Target, a DUF2922 domain-containing protein from Clostridium (possibly a single domain of it): MEYSLSLVFLNTIGSKSALTITDVKQSISADEVKALMNLIIEKDFFLTSKGSFVKPYSAQLVQREVTKFEVK

Starting binder, a nanobody: QVQLQESGGGLVQAGGSLRLSCAASGSISSIIVTGWYRQAPGKEREFVAAIRRYGRLEYADSVKGRFTISRDNAKNTVYLQMNSLKPEDTAVYYCAVYAYTPDWLEYWGQGTQVTVSS

The predicted pose of the binder on its target:
């Protein structure tokens, strides 16, 4: 099982920007996710074509299962 | 918990200058971003400029080189210096603040009218 965070932020332009963080623990807590999003905004780590992040909008923990088939 | 008062709007001829002020009161230490937005009649509100708590500045392409955002921390006031004004800059200008207290909140002023005549 692979887990990732899909984080969505409101930006300065008034639209939404998504950030995906791969290889996260299944057990990540809501408080840890909030703290991460706050840090990303406060430290201003990301500038997008739609401006910088100004507040959190949503967050999802996404579970992904990959089955690879041998086809050669 | 943050109150914002804009001032400095008015009527000015094209090519002229105005300085807008946004005075903040209340829980001002919680402010992360202060920005200016504008809305012309019949149009959507658009981003103009922002200053972040650590000082990084951000401008819309349409105003870059003509407008300057700055902050006076002693007066808790953010300024928008608008030079080389064009009729297209005519709008109501709003100050907005994004703050964390431990919830994320946004606060808006009532707006100040800027009218640029040709």
């Amino acid at each position: 099982m692979e887990y990732s965070l899909s984080l969505v932020f409101l930006n300065t332009i008034g639209s939404k920007s998504a950030l995906t963080i791969t290889d996260v623990k299944q057990s990540i807590s809501a408080d840890e996710v909030k703290a991460l999003m706050n840090l990303i905004i406060e430290k201003d780590f990301f500038l997008t074509s739609k401006g910088s992040f100004v507040k959190p909008y949503s967050a999802q923990l996404v579970q992904r299962e990959v089955t690879k088939f041998e086809v050669k | 918990q943050v109150q914002l008062q804009e001032s400095g709007g008015g009527l000015v001829q094209a090519g002229g200058s105005l300085r807008l002020s946004c005075a903040a009161s209340g829980s001002i230490s919680s402010i992360i971003v202060t920005g200016w937005y504008r809305q012309a009649p019949g149009k959507e509100r658009e981003f103009v400029a922002a200053i972040r708590r650590y000082g990084r500045l951000e401008y819309a392409d349409s105003v870059k080189g003509r407008f300057t955002i700055s902050r006076d921390n002693a007066k808790n006031t953010v300024y928008l210096q608008m030079n080389s004004l064009k009729p297209e800059d005519t709008a109501v200008y709003y100050c907005a603040v994004y703050a964390y207290t431990p919830d994320w909140l946004e606060y808006w002023g009532q707006g100040t009218q800027v009218t640029v005549s040709s």

The target's site spans helical residues Lys34, Asn38, Ile41 and Glu42, strand residues Leu10, Val54, Lys55 and Pro56, and loop residues Thr12, Ile13, Asp44, Leu47, Gly51, Ser52 and Phe53. Numbering runs sequentially along each chain, not by an antibody scheme, and all mutations are in the binder. Every structure and every gain or loss in binding here is computed, not measured.

Problem. What happens when the starting design takes R53Y and E58Q, both in CDR2?

Solution. It is predicted to bind far worse. Originally, binder Arg53 forms a salt bridge with target Glu42, and binder Glu58 hydrogen-bonds to target Thr12 and Ser52. Both charges are removed, and the variant cannot be placed reliably on the target, so neither mutation can be singled out.

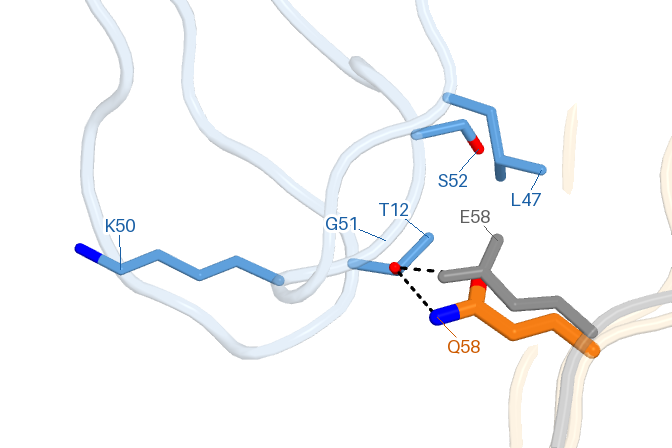
E58Q near target Thr12, Leu47, Lys50, Gly51 and Ser52, with the old side chain gray, the new one orange and the target's residues blue. Each close-up shows one of several predicted models, with close polar atoms joined by dashes; the text follows the consensus of the predictions, so the two can differ.

Problem. How does the starting design respond to V33L, E58N and P102D?

Solution. The set is predicted to be harmful. Binder Leu33 in CDR1 rests against target Val54 as valine does, and CDR3 position 102 makes no lasting contact either way. The shorter Asn58 keeps a hydrogen bond to target Ser52 but loses Thr12, as does the binder's framework Tyr37. That weakened hold on the loops is a plausible cause.

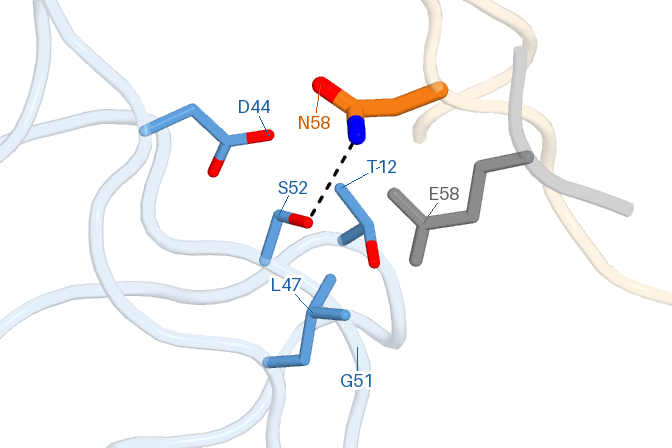
E58N with target Thr12, Asp44, Leu47, Gly51 and Ser52.

Problem. What do R56T and E58S do to the starting design?

Solution. Predicted binding is far worse. Binder Arg56 ordinarily pairs with target Asp44 and, like its CDR2 neighbor Glu58, hydrogen-bonds to target Ser52. Threonine and serine are uncharged and probably too short to do the same, though no dependable complex emerges to confirm it.

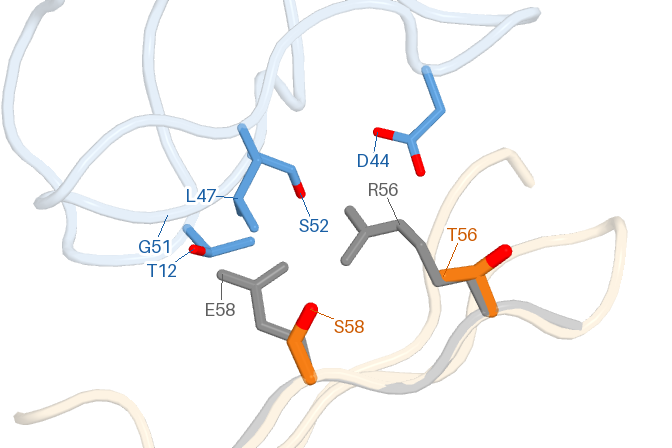
E58S and R56T, overlaid on the earlier design's pose, with target Thr12, Asp44, Leu47, Gly51 and Ser52.

Problem. How does the starting design fare with R52K and W104N?

Solution. It is predicted to bind far worse. Binder Arg52 in CDR2 forms a salt bridge with target Asp44 and hydrogen-bonds to Ser52 and the backbone of Ile41 and Phe53. Binder Trp104 in CDR3 covers target Asn38, Ile41, Lys55 and Pro56. Lysine offers fewer hydrogen bond donors and asparagine much less surface. Either could matter, and the variant's position is too uncertain to say more.

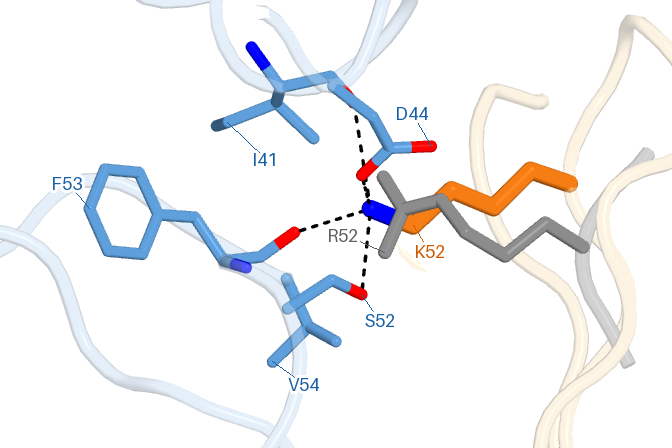
R52K beside target Ile41, Asp44, Ser52, Phe53 and Val54.

Problem. What is the effect of Y100R, in CDR3 of the starting design?

Solution. The mutation is predicted to be helpful. Tyrosine hydrogen-bonds to target Asn38. Arginine gives up that bond but still lies against Asn38, and takes over the salt bridge to target Glu42 from binder Arg53. Binder Trp104 also comes to touch Glu42. This acidic part of the helix seems well served by a positive charge from CDR3, and this becomes the best design so far.

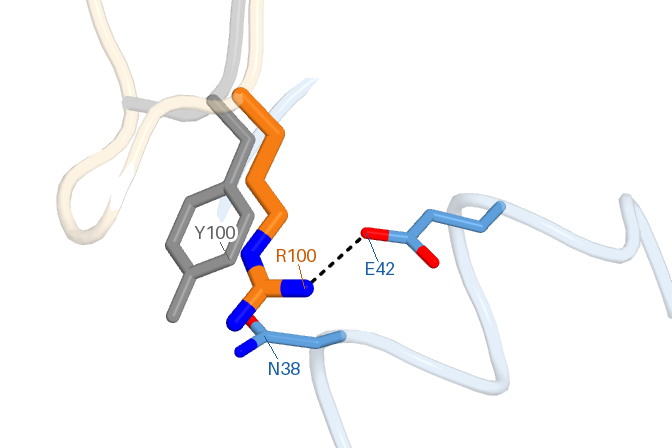
Y100R with target Asn38 and Glu42.

Problem. What comes of adding I32N, P102E and E106D to the best design so far?

Solution. The result is predicted to bind better, and all three are kept. Binder Asn32 in CDR1 lies against target Glu42 as isoleucine does, perhaps a more comfortable polar neighbor for a charged group. Binder Asp106 in CDR3 forms a salt bridge with target Lys55, which Glu106 only grazes in the preceding design. Binder Glu102 has no stable contact. The credit cannot be divided among them.

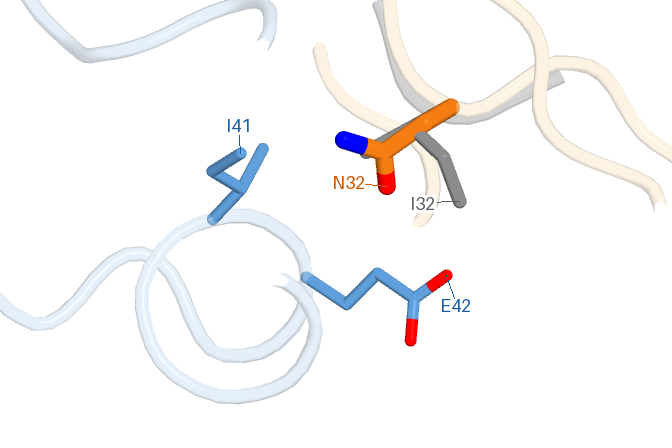
I32N next to target Ile41 and Glu42.

Problem. What if that design takes the reversions N32I, R100Y and D106E?

Solution. Together they are predicted to be harmful. Binder Tyr100 regains its hydrogen bond to target Asn38, but the salt bridge to Glu42 goes, as does binder Trp104's contact there. Binder Ile32 still touches target Glu42 and binder Glu106 still pairs with target Lys55, making position 100 the likeliest cause. A new salt bridge from binder Asp103 to target Lys34 evidently does not compensate.

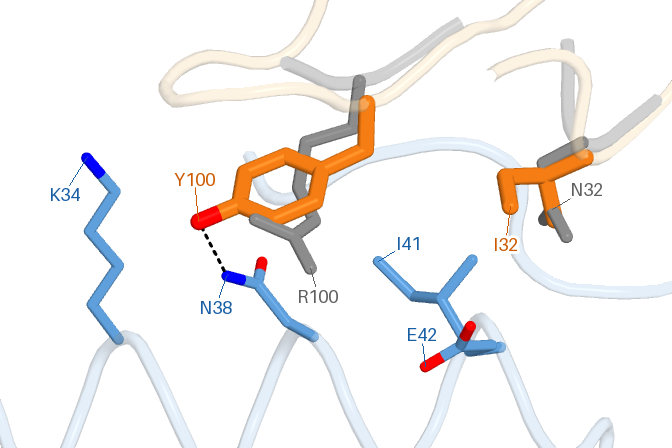
R100Y and N32I among target Lys34, Asn38, Ile41 and Glu42.

Problem. How do E58N, R100Y and D106E affect the best design so far, which keeps Asn32, Arg100, Glu102 and Asp106?

Solution. It is predicted to bind far worse, with no trustworthy placement on the target. The mutations remove both Arg100's salt bridge to target Glu42 and the glutamate that bonds to target Thr12 and Ser52. The previous design shares two of these mutations and suffers less, which casts suspicion on E58N, although position 32 also differs.

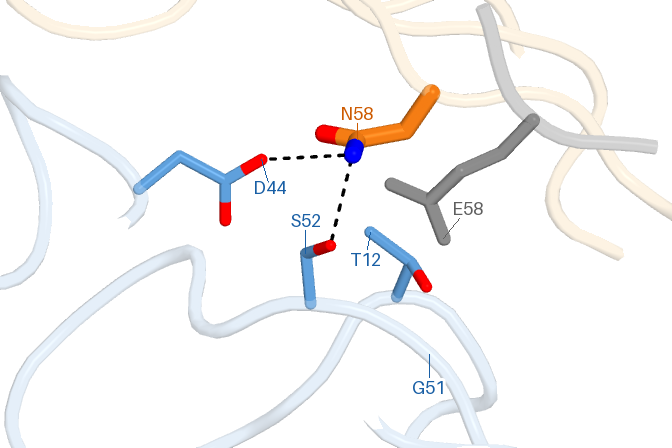
E58N near target Thr12, Asp44, Gly51 and Ser52.

Problem. What does Y54N, in CDR2, do to the best design so far?

Solution. The mutation is predicted to be harmless, with no clear gain, and is not kept. Tyrosine only brushes target Glu42 and Lys43. Asparagine hydrogen-bonds to target Asp44, while binder Asn32 loses touch with target Glu42. The changes may offset each other, or this edge position may matter little.

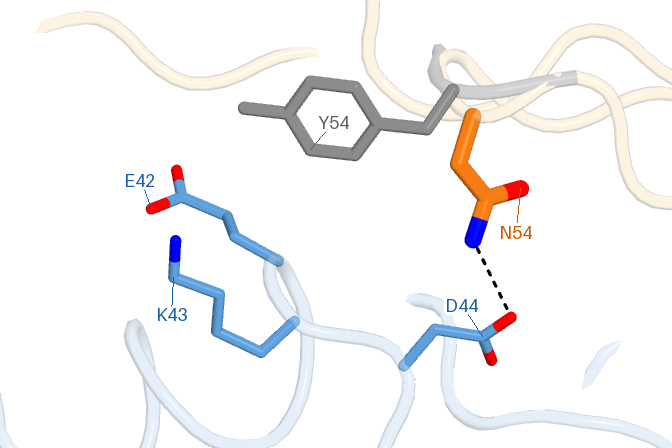
Y54N with target Glu42, Lys43 and Asp44.

Problem. How does the best design so far take N32D?

Solution. It is predicted to bind far worse. Asparagine sits against target Glu42, whereas the similarly sized aspartate hardly reaches Glu42 or Ile41. Binder Tyr54 and Arg100 gain contact with target Glu42, and binder Trp104 loses it. Repulsion between the acids is the likely explanation, since uncharged isoleucine and asparagine both settle there.

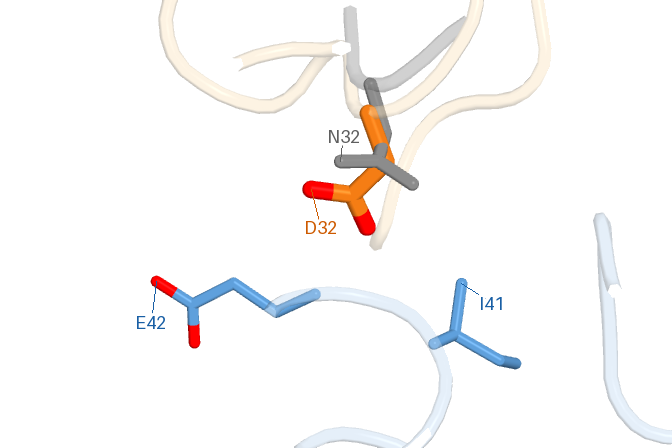
N32D beside target Ile41 and Glu42.

Problem. What follows from E58Y alone in the best design so far?

Solution. The mutation is predicted to be very harmful. Tyrosine lies along target Leu47, Gly51 and Ser52 and hydrogen-bonds to Asp44, but gives up glutamate's bonds to Thr12 and Ser52. Binder Arg56 also loses its bond to target Ser52, leaning toward Asp44. Added surface apparently cannot replace a carboxylate that links these target loops.

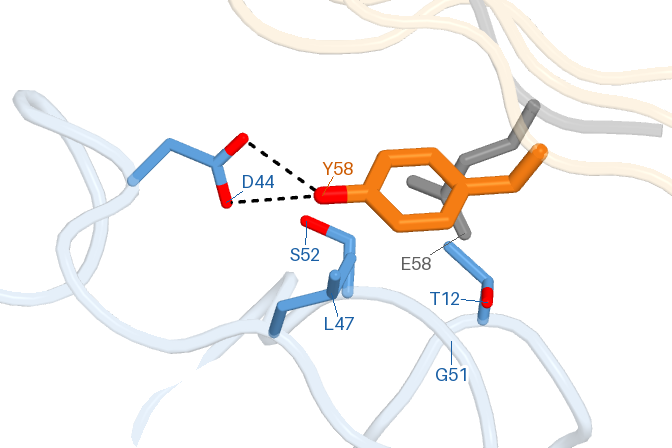
E58Y among target Thr12, Asp44, Leu47, Gly51 and Ser52.

Problem. What happens to the best design so far with V33L and L105E?

Solution. It is predicted to bind better, and both mutations are carried forward. Binder Val33 rests against target Val54, while leucine only skims Thr12, Ser52 and Val54. CDR3 position 105 has no persistent contact before or after. The contacts do not explain the gain, and neither mutation is tested alone.

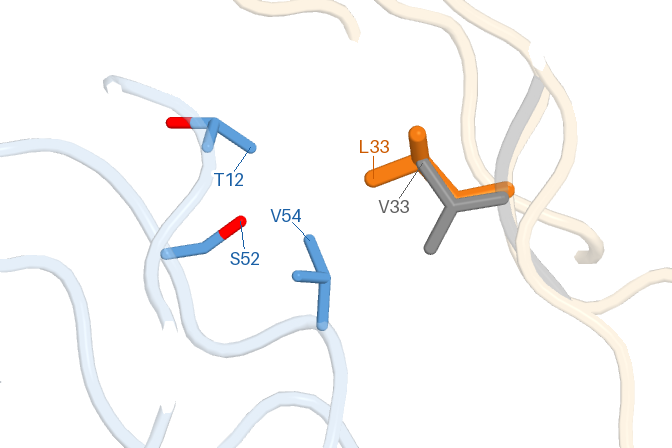
V33L with target Thr12, Ser52 and Val54.

Problem. How does this new design respond to R52F?

Solution. Predicted binding is worse, so arginine stays. Phenylalanine still lies against target Asp44 and Ser52, but cannot form arginine's salt bridge with Asp44 or its hydrogen bonds to Ser52 and the backbone of Ile41 and Phe53. This oxygen-lined spot seems to need a charged donor as well as bulk.

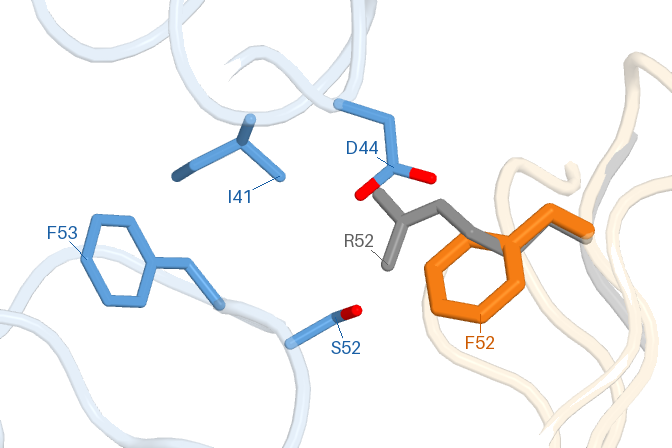
R52F near target Ile41, Asp44, Ser52 and Phe53.

Problem. What do E58L and D103Q do to the best design so far?

Solution. The pair is predicted to be harmful. Binder Leu58 touches target Thr12 but cannot hydrogen-bond to it or to Ser52, and binder Arg56 again lets go of target Ser52. In CDR3, Gln103 drops aspartate's salt bridge to target Lys34. Either loss could contribute.

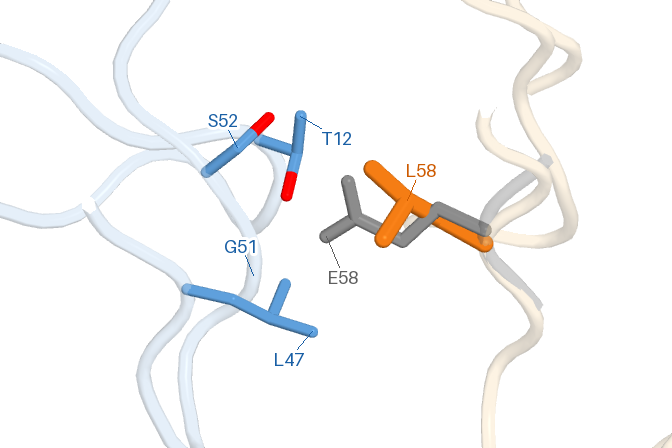
E58L with target Thr12, Leu47, Gly51 and Ser52.

Problem. What is the effect of L33F on the best design so far?

Solution. The design is predicted to bind about equally well, and leucine is retained. The larger ring makes fuller contact with target Thr12 and Val54. There appears to be room for a bigger nonpolar side chain here, but little reward for it.

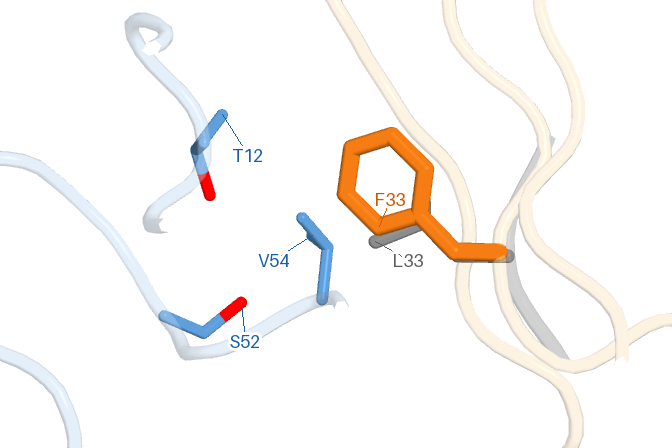
L33F beside target Thr12, Ser52 and Val54.

Problem. How does the best design so far fare with R100Y alone?

Solution. It is predicted to bind worse. Tyrosine again trades the salt bridge with target Glu42 for a hydrogen bond to Asn38, and binder Asn32 slips away from target Glu42. This mirrors the earlier Y100R result and supports the value of the charge pair.

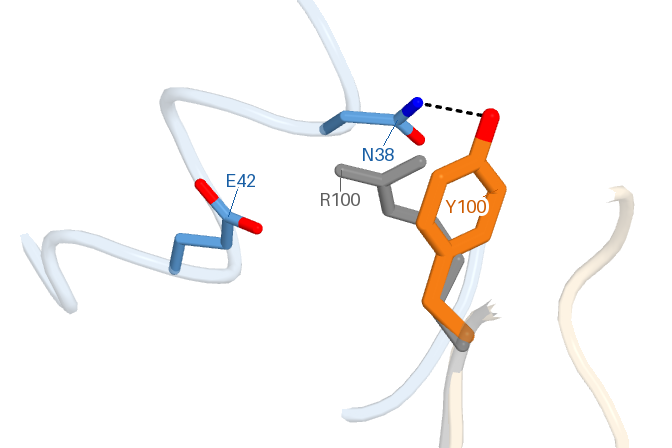
R100Y with target Asn38 and Glu42.

Problem. What does L33N do to the best design so far?

Solution. The mutation is predicted to be very harmful. Asparagine keeps only a glancing contact with target Val54. Binder Arg52 loses its hydrogen bonds to target Ser52 and the Ile41 backbone, and binder Asn32 leaves target Glu42. Since valine, leucine and phenylalanine all fit, a nonpolar residue at 33 may help hold its neighbors in place.

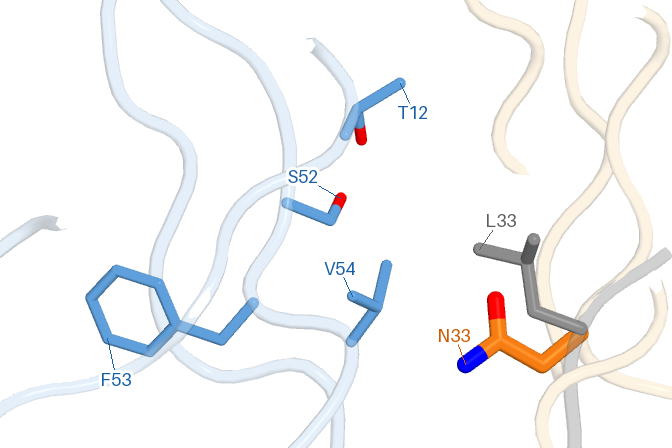
L33N near target Thr12, Ser52, Phe53 and Val54.

The best design overall carries I32N, V33L, Y100R, P102E, L105E and E106D. It is predicted to bind far better than the start, with a confidently modelled interface.

Final sequence: QVQLQESGGGLVQAGGSLRLSCAASGSISSINLTGWYRQAPGKEREFVAAIRRYGRLEYADSVKGRFTISRDNAKNTVYLQMNSLKPEDTAVYYCAVYARTEDWEDYWGQGTQVTVSS

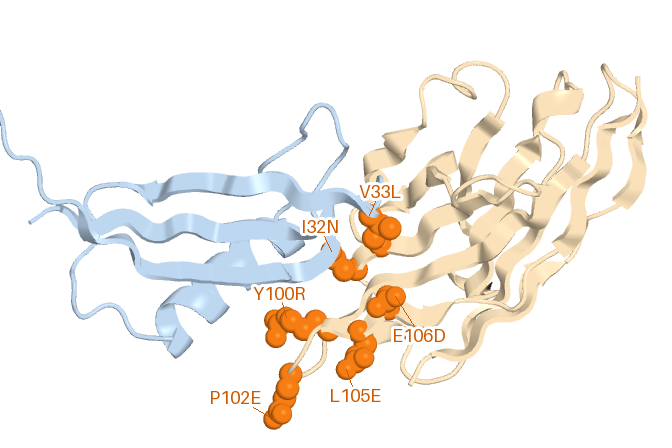
The whole final complex, with the target pale blue, the binder pale orange and side chains that differ from the start as orange spheres.

Against this target, the predictions favor a polar CDR2 network: binder Arg52 and Arg56 engaging target Asp44 and Ser52, and binder Glu58 linking target Thr12 and Ser52. Every design that replaces one of these is predicted to bind worse, though Arg56 is never changed alone. In CDR3 they favor arginine at 100, facing target Glu42. The best design also keeps acids at 103 and 106 opposite target Lys34 and Lys55, and Trp104 spanning the target's helix and strand, though none is tested separately. Binder Tyr37 and Phe47 against target Thr12, and binder Tyr98 against target Val54 and Lys55, complete the interface and are never varied.

In CDR1, the predictions favor an uncharged residue at 32 and a nonpolar one at 33, where leucine and phenylalanine do about equally well. They argue against an acid at 32 beside target Glu42, asparagine at 33, and trading the charged side chains at 52, 58 or 100 for aromatic rings.